# Antibody substitutions at a helical surface of an antitoxin

The binder, an antibody Fv, covers a patch of helices and connecting loops where small and hydrophobic residues lie among lysines, arginines and glutamates. This surface belongs to an antitoxin Xre/MbcA/ParS-like toxin-binding domain-containing protein from Gammaproteobacteria.

Target sequence: MNTHPDLKVLQILGGSNGMRADALIRSGVPLEALENLTKHGVNPVGVGIINARTLRHRKAKGEALSQEEGDHFYRVSRIVVLAESVFGDKEKAARWLAKPQAMFDGLTPLAAVATTPGYVGVEDALQRIHHGFAA

Starting design: VH: QVQLVQSGAEVKKPGASVKVSCKASGYTFTDYSINWVRQAPGQGLEWMGDIEPGNGETQYDKKFQGRVTMTRDTSISTAYMELSRLRSDDTAVYYCARDMWRAVIFPVEVVWGQGTTVTVSS VL: DIQMTQSPSFLSASVGDRVTITCRASQGILLNLAWYQQKPEKAPKRLIYAADRLQSGVPSRFSGSGSGTEFTLTISSLQPEDFATYYCQQSLFEPLTFGQGTKLEIK

Predicted starting complex, target first:
Amino acid sequence: MNTHPDLKVLQILGGSNGMRADALIRSGVPLEALENLTKHGVNPVGVGIINARTLRHRKAKGEALSQEEGDHFYRVSRIVVLAESVFGDKEKAARWLAKPQAMFDGLTPLAAVATTPGYVGVEDALQRIHHGFAA
Amino acid sequence: QVQLVQSGAEVKKPGASVKVSCKASGYTFTDYSINWVRQAPGQGLEWMGDIEPGNGETQYDKKFQGRVTMTRDTSISTAYMELSRLRSDDTAVYYCARDMWRAVIFPVEVVWGQGTTVTVSS
Amino acid sequence: DIQMTQSPSFLSASVGDRVTITCRASQGILLNLAWYQQKPEKAPKRLIYAADRLQSGVPSRFSGSGSGTEFTLTISSLQPEDFATYYCQQSLFEPLTFGQGTKLEIK
Repeated sequence: MNTHPDLKVLQILGGSNGMRADALIRSGVPLEALENLTKHGVNPVGVGIINARTLRHRKAKGEALSQEEGDHFYRVSRIVVLAESVFGDKEKAARWLAKPQAMFDGLTPLAAVATTPGYVGVEDALQRIHHGFAA
Repeated sequence: QVQLVQSGAEVKKPGASVKVSCKASGYTFTDYSINWVRQAPGQGLEWMGDIEPGNGETQYDKKFQGRVTMTRDTSISTAYMELSRLRSDDTAVYYCARDMWRAVIFPVEVVWGQGTTVTVSS
Repeated sequence: DIQMTQSPSFLSASVGDRVTITCRASQGILLNLAWYQQKPEKAPKRLIYAADRLQSGVPSRFSGSGSGTEFTLTISSLQPEDFATYYCQQSLFEPLTFGQGTKLEIK
């Protein structure tokens, strides 16, 4: 059994097989889905997907993540899934994602994915590692 | 091999200051936070604050704000906690702990120092 | 500040018993909950992080569960070395806060 990366990301967002991630993000990613990121070793509040005060407020009102919050969560989830595949180990992946790196001007990969260009840069870096530049 | 070794016990008078050291070995010191936790006799654990050794940034519990200073010397892989204007209720064991909390990931492993007893008495 | 309340504060049990300790947070903390074990005159030892992830080297008789505001530490079959004080600790909100502790004693 091989789980397709897009399915893994959808599952982290709390979606079911057959859902479109874009549609889920637009309609509101459920707050409890943030727990799935924790299971991958990443702190969703710490990386800035949603701050602690806003999270409490939304839970009290029965609201979901905003579109911007869900989109950020999606970028994080994609980089987490890719890093886990590249390193073959959830803990090694989380550690790499949290380490400041010169190629990101001192940002961690998790900080860099706060923007789309940063996300593209992190994705590129992981793909280069995957294709075996170490010999 | 990862190890935190703290400085020895201290006896202080009220109004004095104490500076506890925490020397790290077996890992890259600047990659992990150092947290300080204290425990008064017969009491529970109390988080005091932390420092990121790579950049020196600190966070303190508000009840220690103004009395605590956390620093580090990266050249000798050592973190420090200084508590001033000591009171008798500052009598406690003070622990350093590596990586108890980090902003962006959940640490896989927490390593504790052996503890430093600070006694404040007149 | 987030208050962490453990129940019970004291627990007397026999070797072989199933033991549960609960921890309640004053507001939701997702899965940002750890369990520590502390024996007399020793530094605490983390057993569980992220509510249910077992620390490497910790026996499988320990397990954690819960999310949000209610969390449980379970020891499925108590061993002599498990008599200690247990603390829960939240890590979502600054300052980090601990429960008051649960002392587990031999009956």

All structures and binding outcomes here are computed predictions, with no measurement behind them. Numbering is sequential along each chain, and antibody residues are marked heavy or light.

At the start, heavy D31 forms a salt bridge with target K99, and CDR-H3 lies against target G41, E91 and A98. CDR-L1 and CDR-L3 cover target residues from L34 to R56. Each mutant is built on the running best and compared with it.

## 1. Light A50L/R53T

In CDR-L2, light A50 and R53 only graze target T38 and K39, respectively. With both substitutions the modelled interaction gets stronger, and the mutant becomes the running best. Light L50 still only grazes T38 and light T53 has no stable partner, so the contacts do not explain the gain.

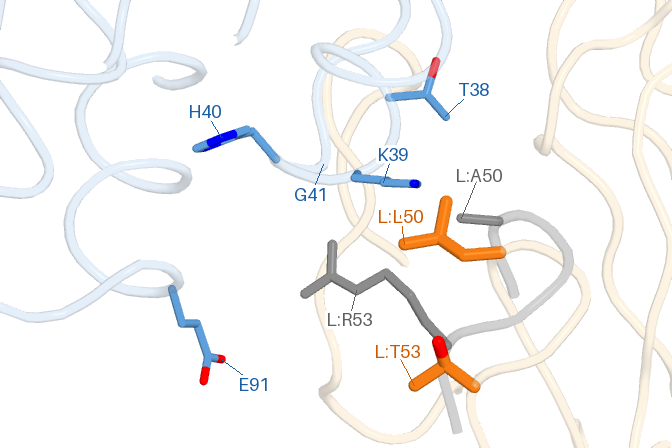
Light A50L/R53T beside target T38, K39 and G41, with old side chains gray, new ones orange and target residues blue. In every panel, a dashed line is a polar contact in that particular model; the text follows the consensus of the predictions, so the two can differ.

## 2. Heavy P107G and light L30F

Heavy P107 in CDR-H3 rests on target E91, while light L30 in CDR-L1 meets target L34, E35 and P44. The pair is predicted to diminish binding and is dropped. Heavy G107 has no lasting contact, and light F30 lies against target L31, E32, E35 and K59. Light F93 gains target R56, but the loss of the K99 salt bridge and of CDR-L3 packing on target V45 may outweigh this.

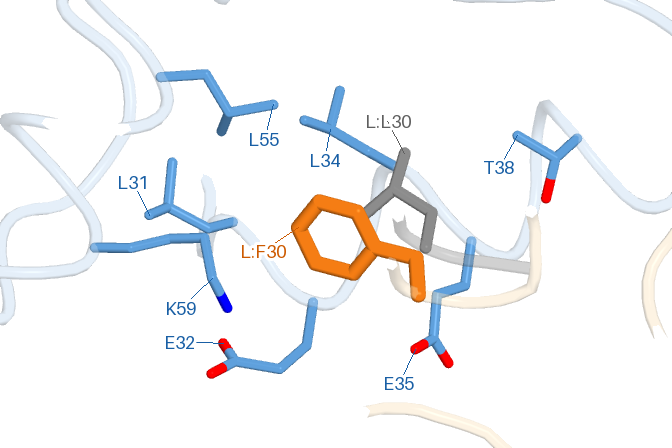
Light L30F among target L31, E32, L34, E35 and K59.

## 3. Heavy M100E

Heavy M100 in CDR-H3 brushes target R95. The modelled interaction gets much weaker with glutamate, so methionine stays. No reliable bound arrangement emerges. Although an acid might seem suited to a nearby arginine, methionine may be needed to support the loop.

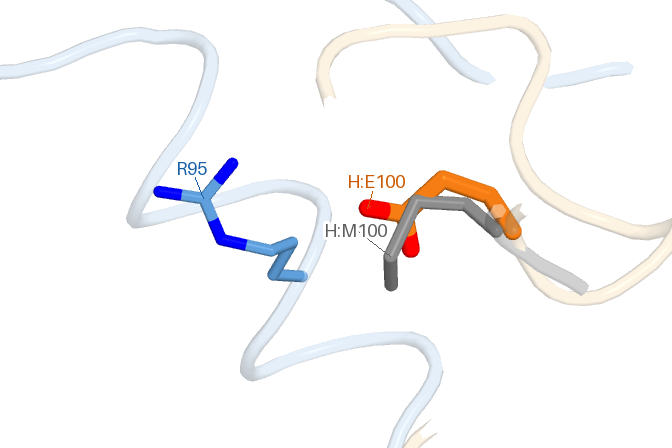
Heavy M100E next to target R95.

## 4. Heavy A103N

Heavy A103 in CDR-H3 shares a backbone-to-backbone hydrogen bond with target N43. Predicted binding is essentially unchanged, and alanine is kept. Asparagine preserves the bond and adds contact with target G46 and V47. The tolerance is consistent with a position that works mainly through its backbone.

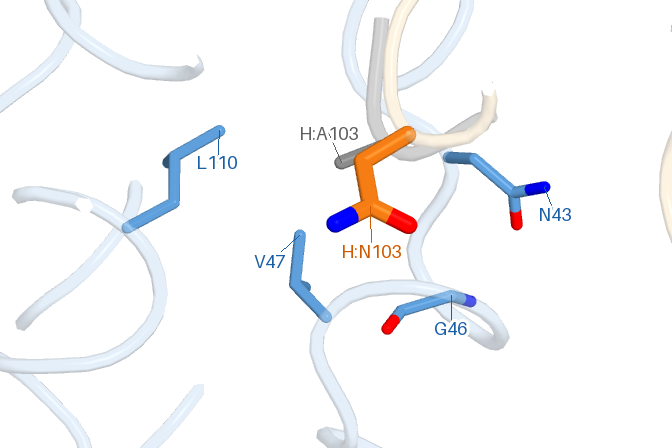
Heavy A103N with target N43, G46, V47 and L110.

## 5. Heavy V108F and light F93Y

Heavy V108 in CDR-H3 touches target E91, and light F93 in CDR-L3 covers target V45 and A52. The modelled interaction weakens, leaving the running best in place. Heavy F108 still meets E91, whereas light Y93 keeps only A52. A hydroxyl may suit this nonpolar patch poorly, but the two effects are not separated.

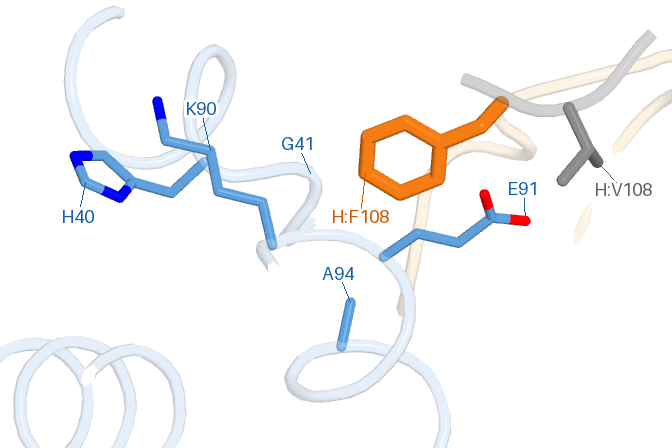
Heavy V108F near target K90, E91 and A94, with the old binder superposed on the new pose.

## 6. Light L50P

Light L50 makes marginal contact with target T38. Proline is predicted to diminish binding and is not kept. It sits more closely against T38, and light N32 gains both packing and a hydrogen bond there. The added contacts do not explain the loss, which may reflect proline straining the CDR-L2 backbone.

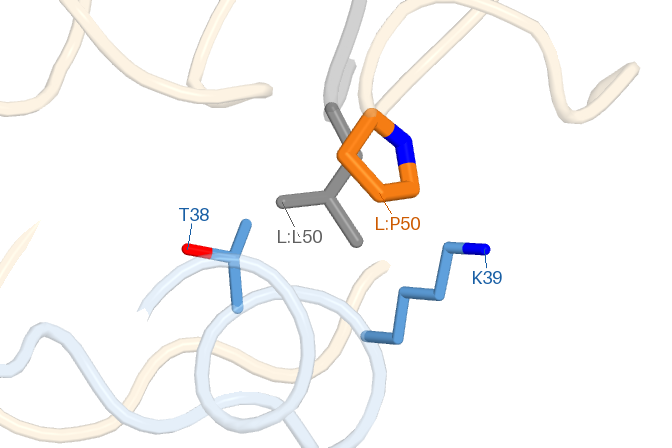
Light L50P beside target T38 and K39.

## 7. Heavy F106P/P107G

In the running best, heavy F106 has no consistent partner and heavy P107 lies on target E91. This mutant has a far weaker modelled interaction and is discarded. It cannot be placed on the target with confidence. Shifting a proline and introducing a flexible glycine plausibly changes the shape of CDR-H3.

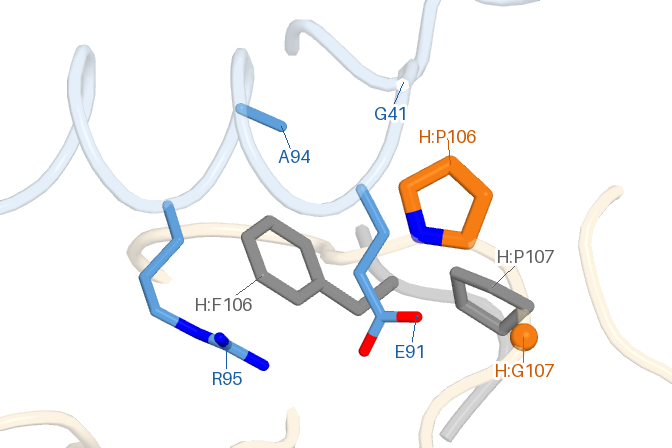
Heavy F106P/P107G overlaid on the earlier pose, near target G41, E91, A94 and R95.

## 8. Heavy E52F/G54Y

In CDR-H2, heavy E52 contacts target P100, while heavy G54 has no steady partner. The substitutions are predicted to boost binding, and both are carried forward. Both new rings lie against P100. Aromatic faces pair well with proline rings, a likely source of the gain, although neither substitution is tested alone.

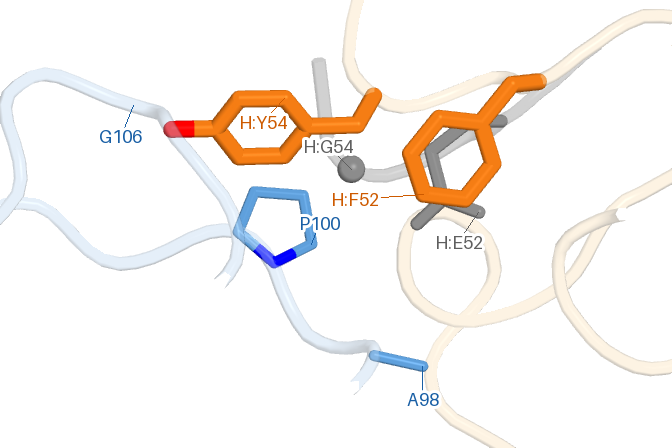
Heavy E52F/G54Y with target A98, P100 and G106.

## 9. Heavy F52V and light L30H

Heavy F52 rests on target P100, and light L30 on target L34, E35 and P44. Predicted binding falls sharply, so neither substitution is retained. The mutant has no dependable pose. A smaller side chain at the proline, a more polar one near L34, or both could be responsible.

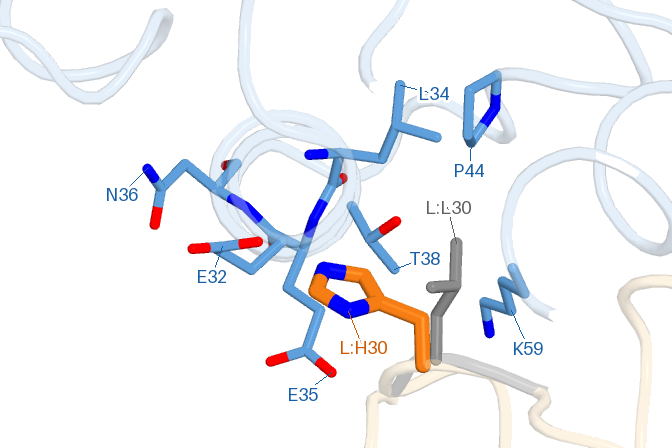
Light L30H overlaid on the earlier pose, near target L34, E35, T38 and P44.

## 10. Light T53R

Light T53 makes no lasting target contact, and this substitution restores the starting residue. The modelled interaction gets stronger, giving a new running best. Arginine donates a hydrogen bond to the backbone of target K39, probably thanks to its longer reach. Elsewhere, heavy Y54 gains target G106 and light L31 loses target E35. The result hints that light R53T was not the helpful part of mutant 1.

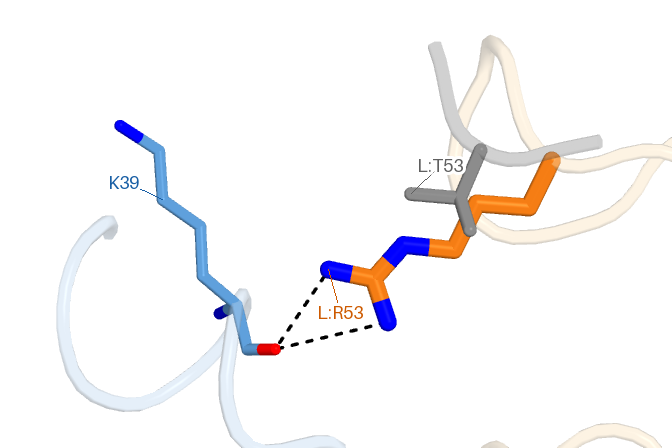
Light T53R next to target K39.

## 11. Heavy V108F

Heavy V108 now only skims target R95. Phenylalanine on its own is predicted to diminish binding, and valine remains. The ring contacts target E91 as heavy P107 loses it, while heavy I105 gains target G41. The extra bulk seems to rearrange CDR-H3 unfavorably.

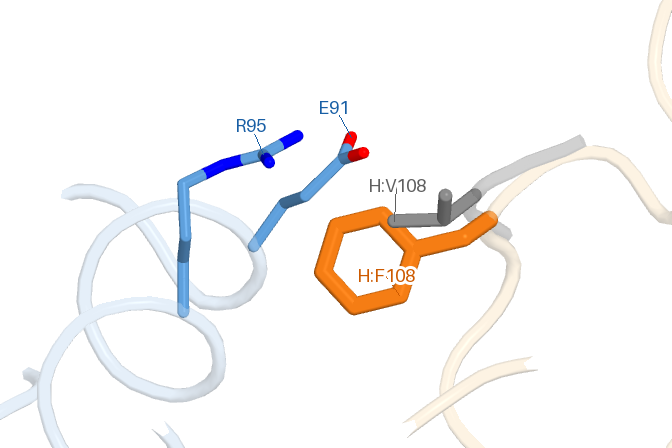
Heavy V108F with target E91 and R95.

## 12. Heavy T30M/R102Q

Heavy T30 in CDR-H1 grazes target P100, and the backbone of heavy R102 in CDR-H3 hydrogen-bonds to target N43. The modelled interaction becomes much weaker, and the pair is rejected. Heavy M30 has no stable contact, heavy Q102 scarcely reaches N43, and heavy A103 loses target V47. Loosening around N43 is a plausible cause, though heavy T30M may contribute.

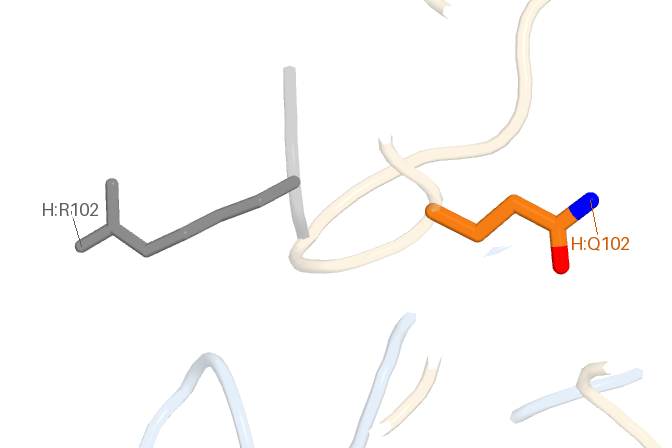
Heavy R102Q with the old binder superposed on the new pose and no target residue near enough to draw.

## 13. Heavy W101L/V108F

In CDR-H3, heavy W101 lies against target T108 and heavy V108 brushes target R95. Together the substitutions are predicted to diminish binding, so the running best stands. Heavy L101 loses T108, and heavy F108 again meets target E91. Because heavy V108F is unfavorable alone, the cost of removing tryptophan is uncertain.

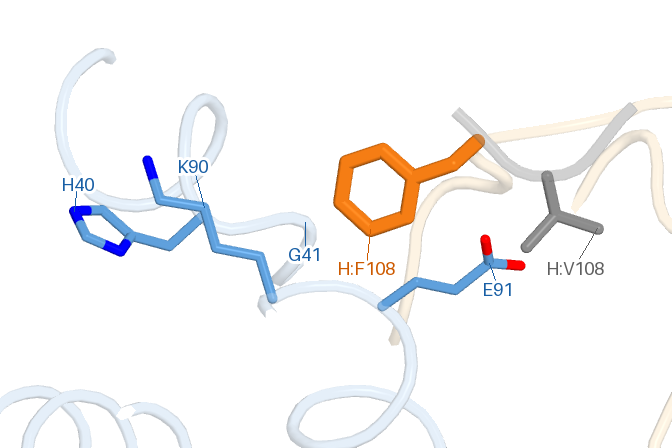
Heavy V108F near target G41, K90 and E91, with the old binder superposed on the new pose.

## 14. Heavy F106N and light L50N

Heavy F106 now contacts target G41, E91 and A94, while light L50 lightly touches target T38 and G41. With two asparagines the modelled interaction gets far weaker, and the mutant is set aside. No trustworthy complex is predicted. Loss of hydrophobic bulk at either site may be the reason.

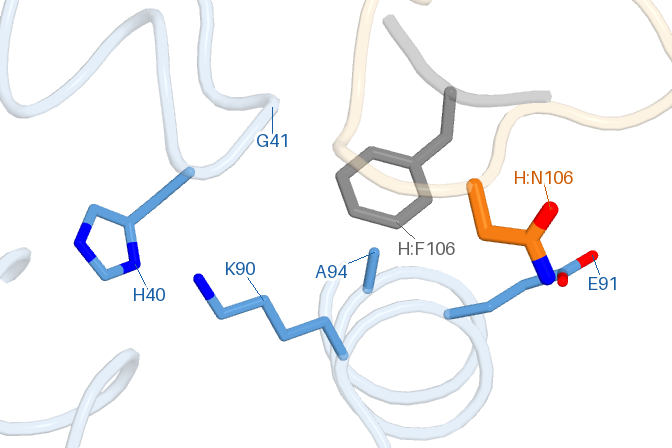
Heavy F106N overlaid on the earlier pose, near target G41, E91 and A94.

## 15. Heavy Y54K/W101Y

Heavy Y54 spans target P100 and G106, and heavy W101 meets target T108. This pair is predicted to diminish binding greatly and is not adopted. Heavy K54 keeps only P100, heavy Y101 has no steady partner, and light L30 loses target P44. Both replacements tried for the tryptophan lose T108, suggesting that its large ring supplies the reach, but its share of the outcome is unresolved.

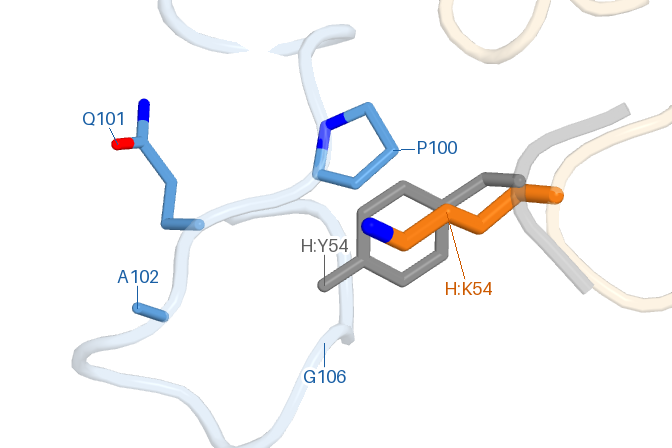
Heavy Y54K with target P100, Q101, A102 and G106.

## 16. Heavy P107G and light L30F

The substitutions of mutant 2 recur, with heavy P107 again on target E91 and light L30 on target L34, E35 and P44. This time the modelled interaction gets stronger, and both are kept. Heavy G107 gives up E91, and light F30 settles on target L34, E35 and T38. Light L31 regains E35, and light L92 picks up P44. The design has since acquired heavy E52F/G54Y and light T53R, which may hold it in a pose that accommodates the ring.

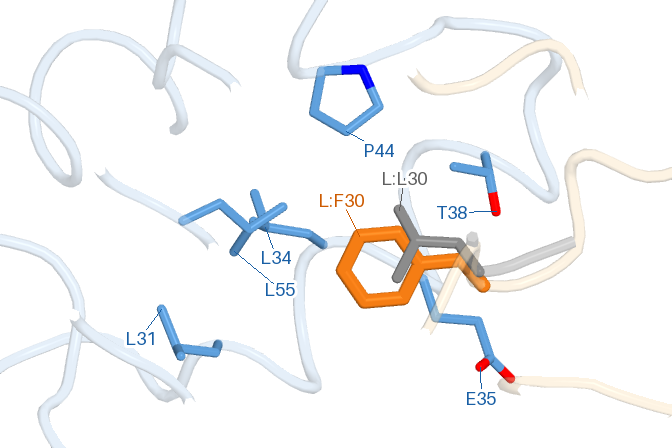
Light L30F among target L34, E35, T38 and P44.

## The final design and what the target favors

Mutant 16 is the overall best, with much stronger predicted binding than the start. It carries heavy E52F/G54Y/P107G and light L30F/A50L.

Final design: VH: QVQLVQSGAEVKKPGASVKVSCKASGYTFTDYSINWVRQAPGQGLEWMGDIFPYNGETQYDKKFQGRVTMTRDTSISTAYMELSRLRSDDTAVYYCARDMWRAVIFGVEVVWGQGTTVTVSS VL: DIQMTQSPSFLSASVGDRVTITCRASQGIFLNLAWYQQKPEKAPKRLIYLADRLQSGVPSRFSGSGSGTEFTLTISSLQPEDFATYYCQQSLFEPLTFGQGTKLEIK

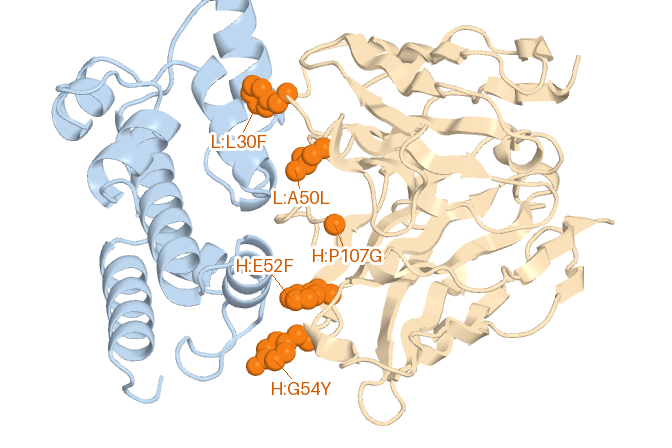
The final complex, with the target pale blue, the binder pale orange and side chains that differ from the start as orange spheres.

The predictions favor backbone hydrogen bonds to the target's G41–N43 loop. Heavy R102, heavy A103, light S91 and light L92 bond to N43, and heavy I105 bonds to G41.

Around this center, they favor aromatic and hydrophobic side chains: heavy F52 and Y54 on target P100, heavy F106 on target A94, light F30 on the target's L34–T38 helix, and light F93 on target A52 and L55. Long polar side chains add hydrogen bonds, from light R53 to the target K39 backbone and between light Q27 and target R56.

The predictions disfavor glutamate at heavy 100, phenylalanine at heavy 108 and proline at light 50. Mutants replacing heavy W101, R102 or F106 also fare worse, although each carries a second substitution. Added contacts alone do not ensure stronger predicted binding, and a pair that weakens the modelled interaction in one design can strengthen it in another.